# Reading a nanobody interface, replacement by replacement

The target is a multidrug transporter from Collinsella, or possibly one domain of it: MGEVTESDWKLFKELLPKWQESYMEMLIGQYIEILNGGSEASSRFWALEERINRDKLSSGVLVNDIRRSTMRYEIANLLSDNVITLDDLDGFTEDINGYARRCIGRQER

The binder is a nanobody (VHH) with this starting sequence: QLQLVESGGGLVQAGGSMRLSCAASRNVFFYVAGWHRQAPGKQRELVAKILPGSITYADSVKGRFTISRDNTKNTVYLQMNSLKVEDTAVYYCAATRLFNGKTYWGQGTQVTVSS

Folding the sequences together gives this model.
């Protein structure tokens, strides 16, 4: 599989932090729900700690070293983790959109 | 891609109650989900929206309507109590992507409140 085009790589670098920020905004809302719940304070504290430990591993949160050569793999992870959808890839070439559709092709539609 | 299908509309007398449901084709947990309505000759208006940690209602429905969701069923609900004739409208389910504001709409369900 050939290297992604320069335009796709440039667009990906621009959009990834925006996708992640929006994803984390929704996570923050969920944490607020946990903290405002009716359970005991200790239960809310440990539920939050568990959620953060799990969520910090998501492709919507943890991305330290993004390379052009691994861009397709990262898009697959973002789709799998529900950080992005196919519609979020508007503006990418058919190379990327075709790849993304194949990644989702095993999911129910 | 994301498809939304409303149900539960119909005819109801003023003072009555009705629950609308919106079935989503995918998990909408990471969307801002909501209900809008449009009466004949009027602009579509927000009724209620929900996202984690936040619920917003239009002033005209506060205290009478309740939005909720069931993530296990990919479904958003609007419980409408103390219905008034002015609540008569087509009600639309909406889901909005936060990062770009793109909104997906259902086809709508008619709610008619008779006096």
């Amino acid at each position: 599989m050939g290297e992604v085009t320069e335009s796709d790589w440039k667009l990906f670098k621009e959009l990834l932090p925006k996708w992640q920020e929006s994803y984390m905004e929704m996570l923050i809302g969920q944490y607020i729900e946990i903290l405002n719940g009716g359970s005991e304070a200790s239960s809310r504290f440990w539920a939050l700690e568990e959620r953060i430990n799990r969520d910090k591993l998501s492709s919507g949160v943890l991305v330290n070293d993004i390379r052009r050569s691994t861009m397709r793999y990262e898009i697959a992870n973002l789709l799998s983790d529900n950080v992005i959808t196919l519609d979020d890839l508007d503006g990418f070439t058919e190379d990327i959109n075709g790849y993304a559709r194949r990644c989702i092709g095993r999911q129910e539609r | 891609q994301l498809q939304l299908v409303e149900s539960g509309g119909g005819l109801v007398q003023a003072g009555g109650s009705m629950r609308l449901s919106c079935a989503a084709s995918r998990n909408v947990f990471f969307y801002v989900a909501g209900w809008h309505r449009q009466a004949p000759g009027k602009q579509r208006e927000l009724v209620a929206k929900i996202l984690p940690g936040s619920i917003t209602y239009a002033d005209s429905v506060k205290g009478r309507f309740t939005i909720s969701r069931d993530n296990t069923k990919n479904t958003v609900y609007l419980q409408m109590n103390s219905l008034k004739v002015e609540d008569t409208a087509v009600y639309y389910c909406a889901a909005t992507r936060l990062f770009n504001g793109k909104t997906y709409w259902g086809q709508g369900t008619q709610v008619t409140v008779s006096s």

The site is largely helical. It includes target residues from L15 to E33, among them the nonpolar W19 and M26, and a stretch of loop and helix from N82 to D90 that carries several aspartates. Both chains are numbered sequentially, so nanobody positions follow no antibody scheme.

All structures and binding changes described here are a computational model's predictions, not experimental observations. Each mutant is made from the best design so far, called the template, and compared with it.

## F99K

Problem: Binder F99, in CDR3, rests against target W19 and D88, and its backbone hydrogen-bonds to target S22. How does lysine fare beside that aspartate?

Solution: Predicted binding is far weaker, and the template stays. The model cannot place the mutant reliably. Any attraction to the aspartate probably fails to repay the loss of aromatic packing.

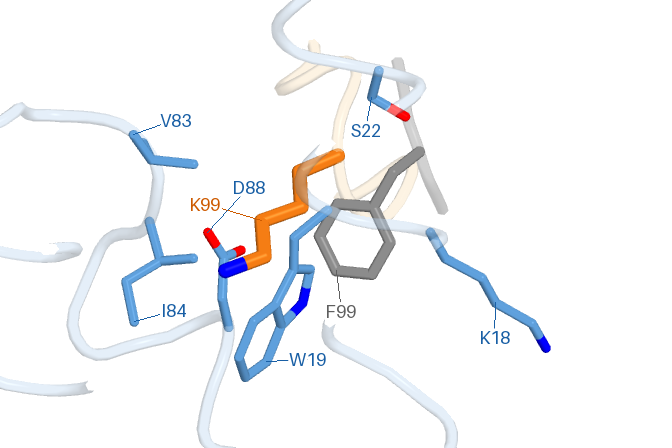
F99K overlaid on the template's pose, with the old side chain gray, the new one orange and target residues, including W19, S22 and D88, blue. These views use one predicted model apiece and draw its polar contacts as dashes; the text goes by what most predictions agree on, which may be fewer bonds.

## F30N

Problem: In CDR1, binder F30 lies against target Y23, M26 and L27. What happens when a small, polar asparagine replaces the ring?

Solution: The replacement is predicted to be highly beneficial, and this mutant becomes the template. N30 hydrogen-bonds to the target backbone at N82 and V83. Binder F29 gains packing with target Y23 and M26, and the backbone of binder L2 bonds to target D87, although binder F99 and Y104 lose hydrogen bonds. The smaller residue plausibly suits the target loop while making room for its neighbor.

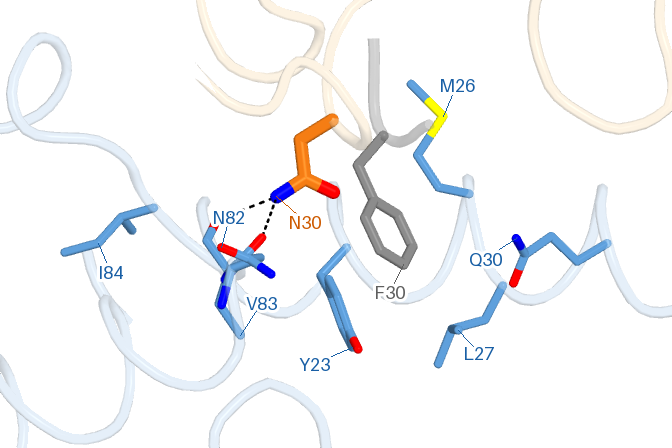
F30N among target Y23, M26, L27, N82 and V83.

## Y31V

Problem: Binder Y31, also in CDR1, forms a hydrogen bond with target T85. What does valine do here?

Solution: It is predicted to destabilize the complex greatly, so Y31 stays. No dependable binding arrangement emerges, perhaps because valine has neither tyrosine's reach nor its hydroxyl.

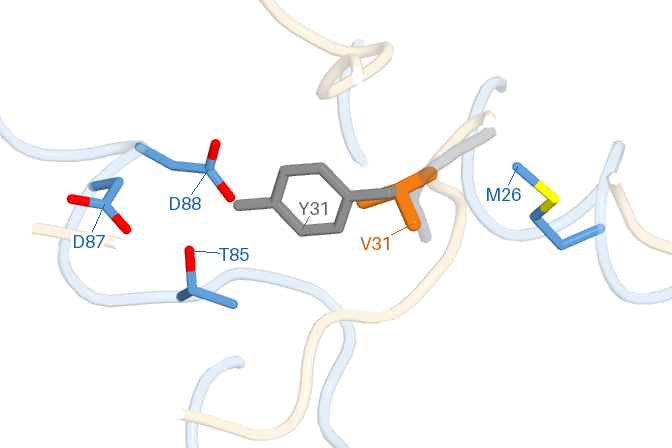
Y31V overlaid on the template's pose, near target M26, T85 and D87.

## P52N

Problem: Binder P52, in CDR2, sits against target M26, G29 and Q30. How does asparagine compare on this helical surface?

Solution: The mutant is far inferior by the score and is dropped. Its placement is uncertain. Glycine leaves a shallow patch on the target helix, which proline's compact ring probably fits better than a flexible amide.

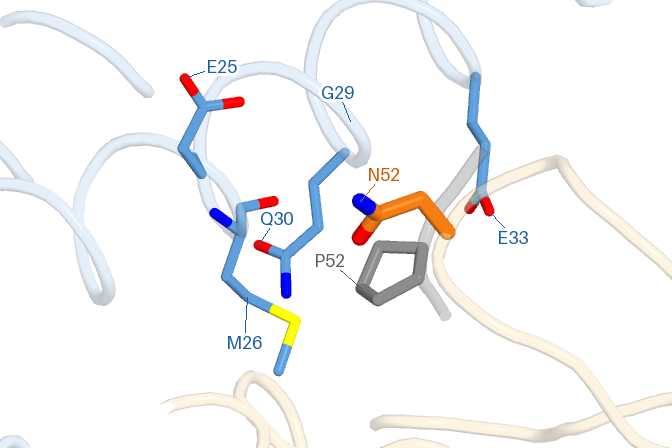
P52N beside target M26, G29 and Q30.

## L98V

Problem: Binder L98, in CDR3, contacts target S22, E25 and M26. What follows from shortening it to valine, which is also nonpolar?

Solution: Predicted binding is much weaker, and leucine remains. The model settles on no clear pose. Valine branches next to the backbone, which may be awkward for this loop.

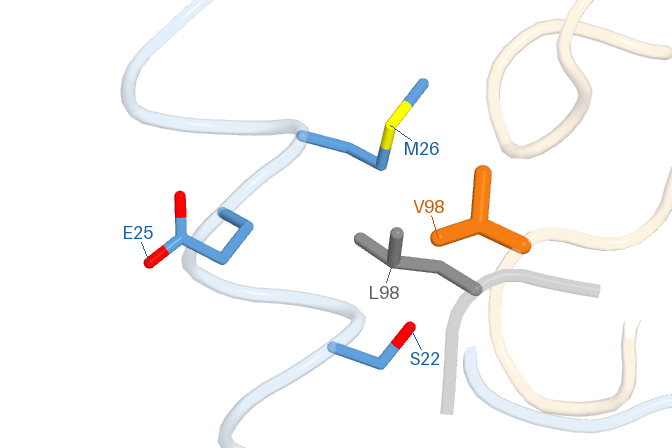
L98V with target S22, E25 and M26.

## N30Y

Problem: Binder N30 bonds to the backbone of target N82 and V83. Tyrosine can also donate a hydrogen bond, so how does it fare?

Solution: It is predicted to be strongly deleterious, and the template keeps N30. Y30 leans on target Y23 and N82 without the backbone bonds. Binder Y104 regains its bond to target D87, but binder F29 leaves target Y23 and M26, and binder Y31 loses its bond to target T85. As with phenylalanine, a large ring here seems to displace its neighbors.

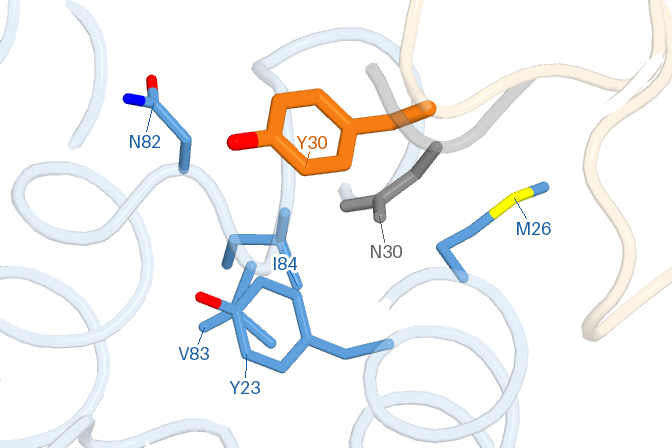
N30Y near target Y23, N82 and V83.

## L98Y

Problem: Binder L98 lies along target S22, E25 and M26. What is the effect of a larger, aromatic tyrosine?

Solution: L98Y is predicted to diminish binding sharply and is not kept. There is no trustworthy pose to inspect, but the ring may be too bulky beside the helix.

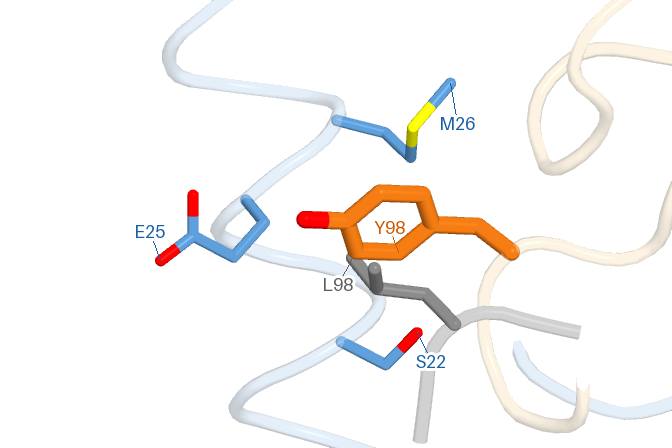
L98Y alongside target S22, E25 and M26.

## F29V/L51V

Problem: Binder F29 in CDR1 touches target Y23, M26 and Q30, while binder L51 in CDR2 also meets M26. What if both become valine?

Solution: Together they are predicted to destabilize the complex severely, leaving the template unchanged. The binder's position becomes unclear. Trimming both side chains may uncover target M26, although neither replacement can be blamed individually.

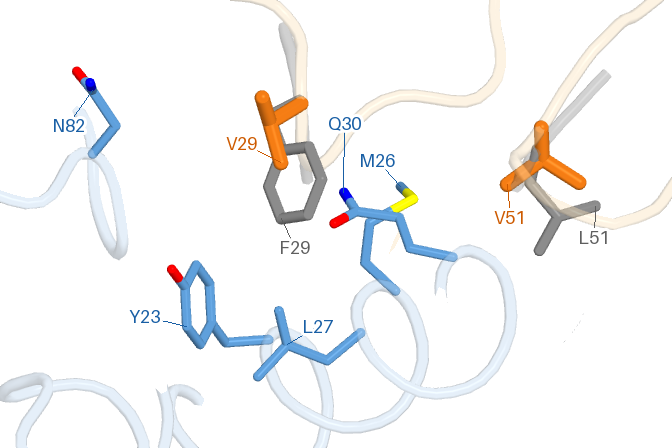
F29V/L51V around target Y23, M26 and Q30.

## L51F

Problem: Binder L51 contacts target M26. How does phenylalanine, a broader hydrophobic residue, compare?

Solution: Predicted binding is stronger, and L51F joins the template. The ring spans target E25 and M26, and this wider coverage probably helps. Binder R26 now packs and hydrogen-bonds with target T85, and binder G53 gains a backbone bond to target G29. In exchange, binder F29 leaves target Y23 and Q30, and binder Y31 loses its bond to T85.

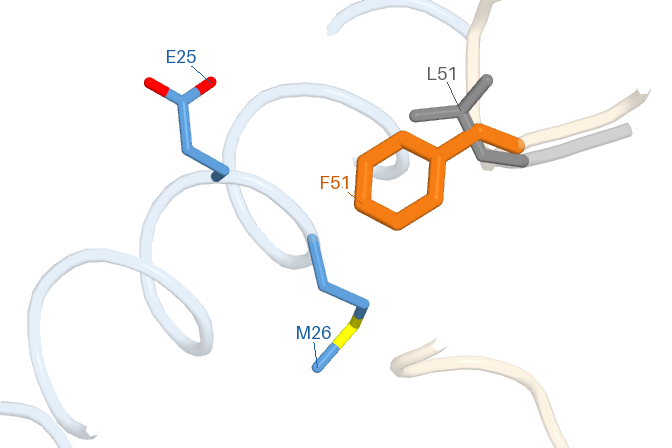
L51F against target E25 and M26.

## G53L/F99Y

Problem: The backbone of binder G53, in CDR2, hydrogen-bonds to target G29 and E33. Binder F99 sits among target L15, K18, W19 and D88. What comes of placing leucine at 53 and tyrosine at 99?

Solution: The pair is predicted to be very deleterious and is discarded. Y99 keeps the ring's packing and adds hydrogen bonds to target W19 and D88. L53 touches target I28, G29 and I32 but lacks glycine's backbone bonds, while binder R26 loses its polar links to target T85 and D87. These losses may outweigh the gains, though the replacements' effects cannot be separated.

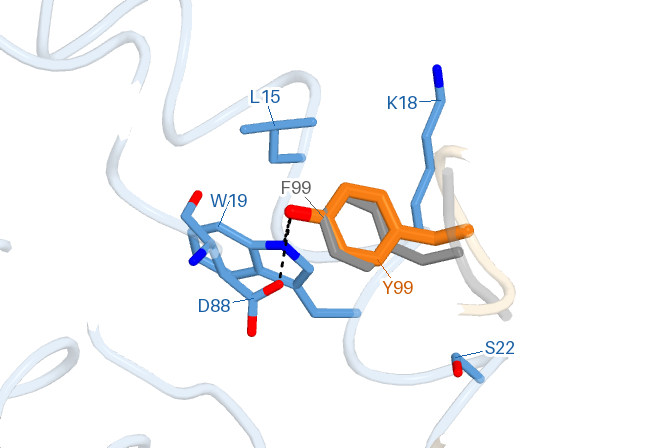
F99Y among target L15, K18, W19 and D88.

## F99I

Problem: Binder F99 packs with target L15, K18, W19 and D88. How does isoleucine, hydrophobic but aliphatic, perform there?

Solution: Predicted binding is far weaker, so F99 stays. The model finds no convincing fit. Taken with the lysine result, this suggests that the flat ring matters beyond simple hydrophobicity.

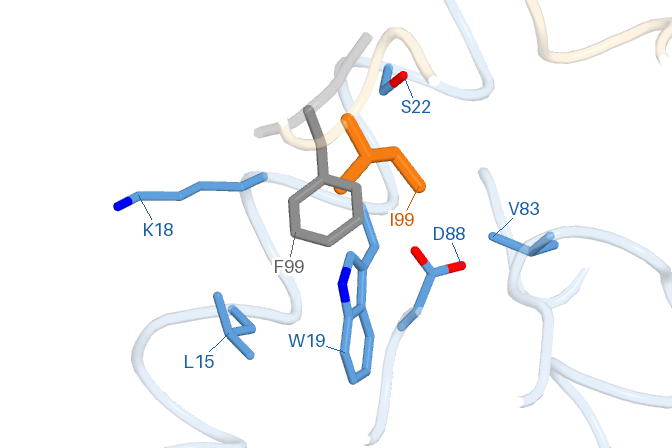
F99I with target L15, K18, W19 and D88.

## L98S

Problem: In the current template, binder L98 only grazes target S22 and E25. What does a small, polar serine change?

Solution: The mutant is inferior by the score, and leucine is retained. S98 hydrogen-bonds to target S22, but binder R26, G53 and Y104 lose their bonds to target T85, G29 and D87, respectively. Since valine and tyrosine also fall short, leucine's particular shape may help position CDR3.

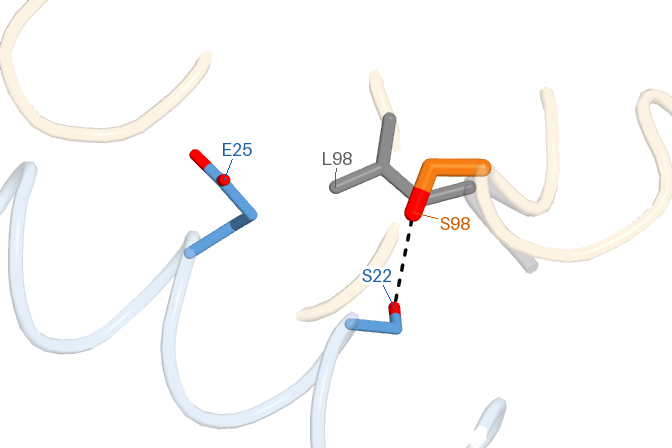
L98S beside target S22 and E25.

## N30P/Y31H

Problem: Binder N30 now bonds to the backbone of target V83, and binder Y31 just brushes target T85. How do proline at 30 and histidine at 31 fare together?

Solution: They are predicted to diminish binding greatly, and neither is adopted. The pose is unresolved. Proline might distort CDR1, or histidine might be a poor substitute for tyrosine; this mutant cannot distinguish the two.

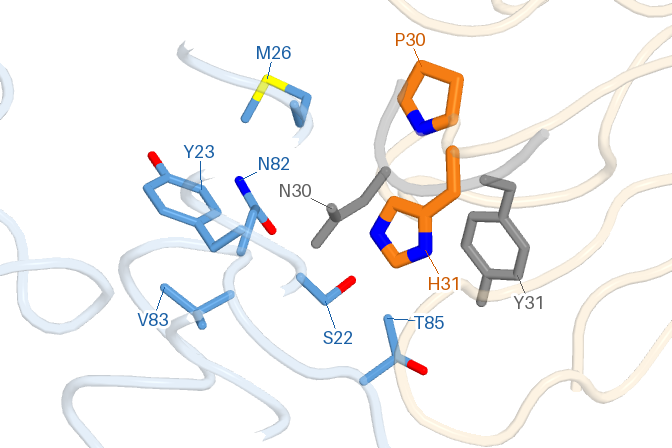
N30P/Y31H overlaid on the template's pose, near target Y23, V83 and T85.

## F51H

Problem: Binder F51 covers target E25 and M26. What happens with histidine, a smaller and more polar ring?

Solution: Predicted binding is much weaker, and F51 remains. H51 keeps contact with target M26 but not E25. Binder F29 and P52 gain some packing, while binder R26 loses its hydrogen bond to target T85. As the comparison with leucine also suggests, this position seems to prefer a broad nonpolar face.

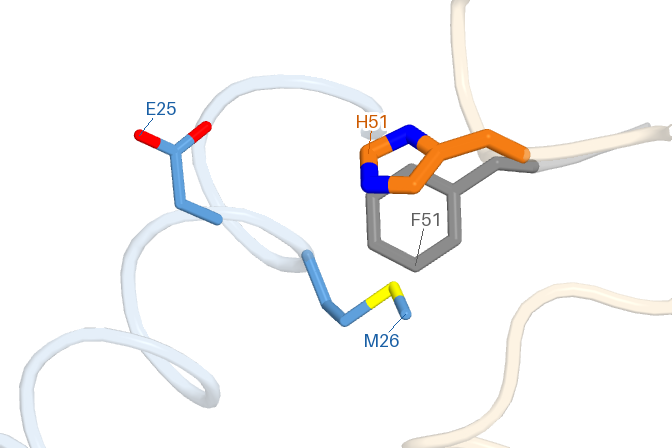
F51H next to target E25 and M26.

## P52N/R97N

Problem: Binder P52 rests on target G29 and Q30. Binder R97, in CDR3, forms a salt bridge with target D88 and hydrogen-bonds to target S22 and the V83 backbone. What if both become asparagine?

Solution: This mutant is far inferior by the score and is set aside. Its contacts cannot be assigned with confidence. Losing the salt bridge is plausibly costly, but P52N alone is already unfavorable in an earlier template, so the share due to R97N is unknown.

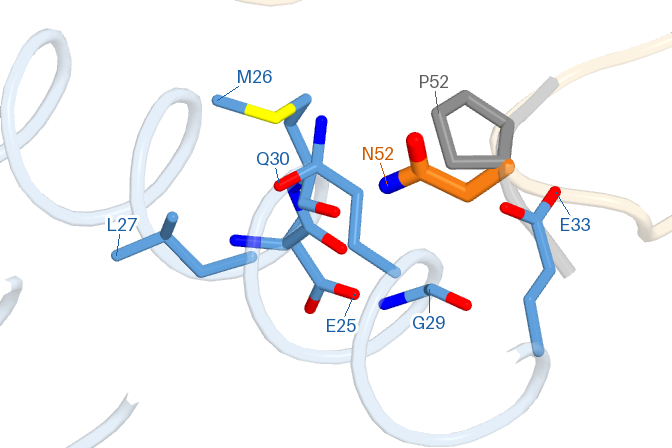
P52N overlaid on the template's pose, by target M26, G29 and Q30.

## P52A

Problem: Binder P52 meets the target helix at G29 and Q30. How does alanine, likewise small and nonpolar, compare?

Solution: It is predicted to destabilize the complex markedly, so proline stays. No reliable pose results. With both alanine and asparagine disfavored, proline's ring and its restraint on the CDR2 backbone are the likely assets.

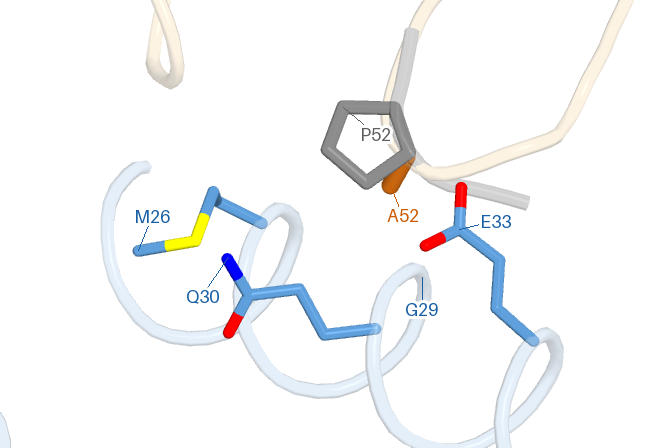
P52A overlaid on the template's pose, with target M26, G29 and Q30.

## F29I/N30V

Problem: Binder F29 touches target M26, and binder N30 bonds to the backbone of target V83. What results from isoleucine at 29 and valine at 30?

Solution: The pair is predicted to boost binding, and the mutant becomes the template. I29 keeps the contact with target M26, while V30 trades the backbone bond for packing against target Y23. Binder R26 and N27 gain contacts with target L86 and N82, respectively, and binder Y31 takes over from R26 in bonding to target T85. Binder F99 loses contact with target D88, and binder Y104 its bond to target D87.

Neither replacement can take sole credit. Still, the result suggests that compactness at position 30 matters more than hydrogen bonding.

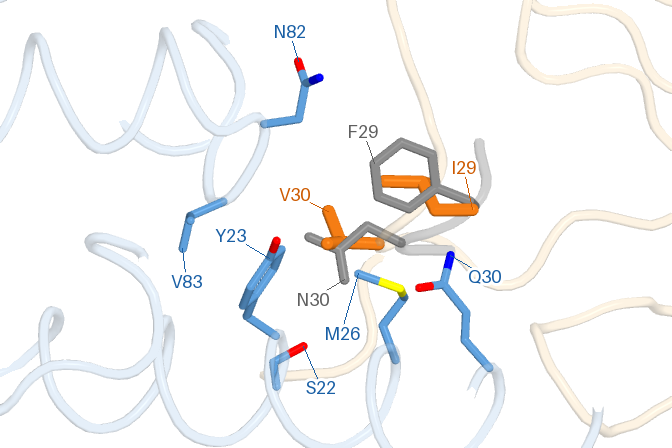
F29I/N30V among target Y23, M26, N82 and V83.

## Y31R

Problem: Binder Y31 both packs and hydrogen-bonds with target T85. How does arginine fare, with the acidic target D87 and D88 nearby?

Solution: Predicted binding is far weaker, and tyrosine is kept. The model cannot seat the mutant with any certainty. Like valine, arginine probably cannot reproduce the fit of a rigid ring tipped with a hydroxyl.

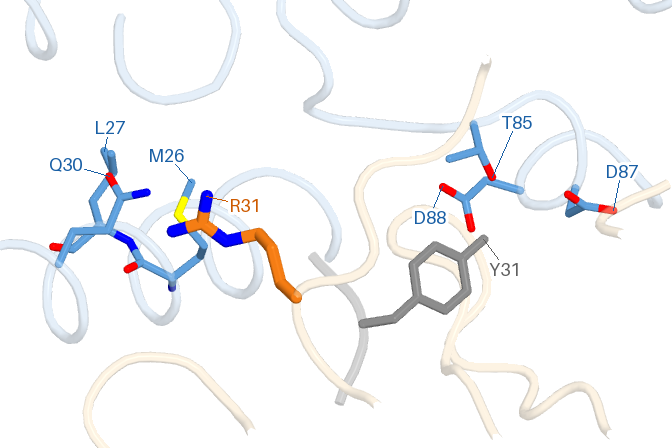
Y31R overlaid on the template's pose, near target T85, D87 and D88.

## R97Y

Problem: Binder R97 lies against target D88, forms a salt bridge with it, and bonds to target S22 and the V83 backbone. What does tyrosine do in its place?

Solution: The replacement is predicted to be strongly deleterious, and the template stands. No credible pose emerges. A neutral tyrosine presumably cannot match arginine's charge or its ability to donate hydrogen bonds in several directions.

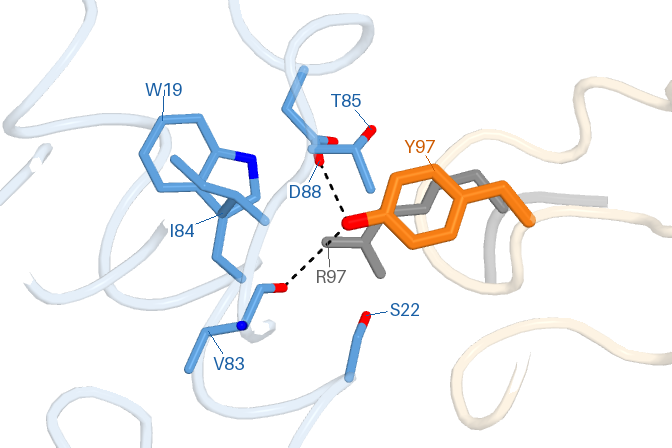
R97Y overlaid on the template's pose, among target S22, V83 and D88.

## What this target wants from a binder

The best design overall is F29I/F30V/L51F relative to the start: QLQLVESGGGLVQAGGSMRLSCAASRNVIVYVAGWHRQAPGKQRELVAKIFPGSITYADSVKGRFTISRDNTKNTVYLQMNSLKVEDTAVYYCAATRLFNGKTYWGQGTQVTVSS

Its predicted binding is far stronger than that of the starting nanobody, and its interface is modelled with confidence.

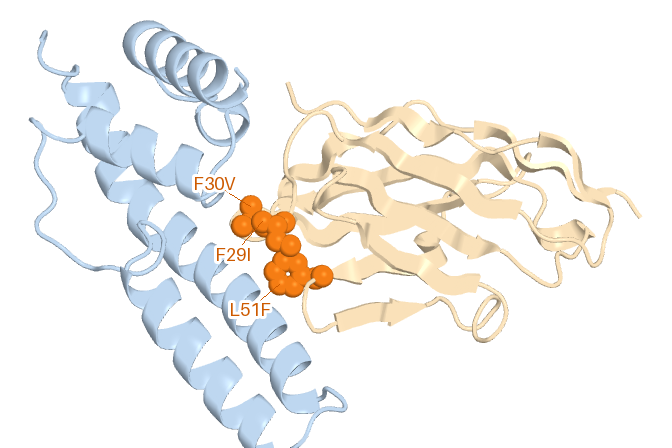
The whole final complex, with the target pale blue, the binder pale orange and side chains that differ from the start as orange spheres.

Along the target's helical face, the predictions favor closely fitted nonpolar side chains. Binder F99 lays an aromatic ring against target K18 and W19, while binder I29, F51 and P52 surround target M26. Position 51 does best with a broad hydrophobic ring and position 52 with proline. Binder G53 supplies backbone bonds to target G29 and E33, although it is never tested alone. Leucine is preferred at binder position 98, for reasons its sparse contacts do not explain.

On the acidic side, the favored design pairs binder R97 with target D88, binder R26 with target D87 and binder K102 with target D90; of these, only R97 is tested by replacement. The predictions also favor tyrosine at binder position 31, against target T85, and a compact residue such as valine or asparagine at 30.

The model disfavors large aromatic rings at binder position 30, a polar ring at 51, and giving up the arginine at 97 or the rings at 31, 52 and 99. A new positive charge or hydrogen bond is not enough in itself: the predictions favor side chains that fit their own place and keep the surrounding loops engaged.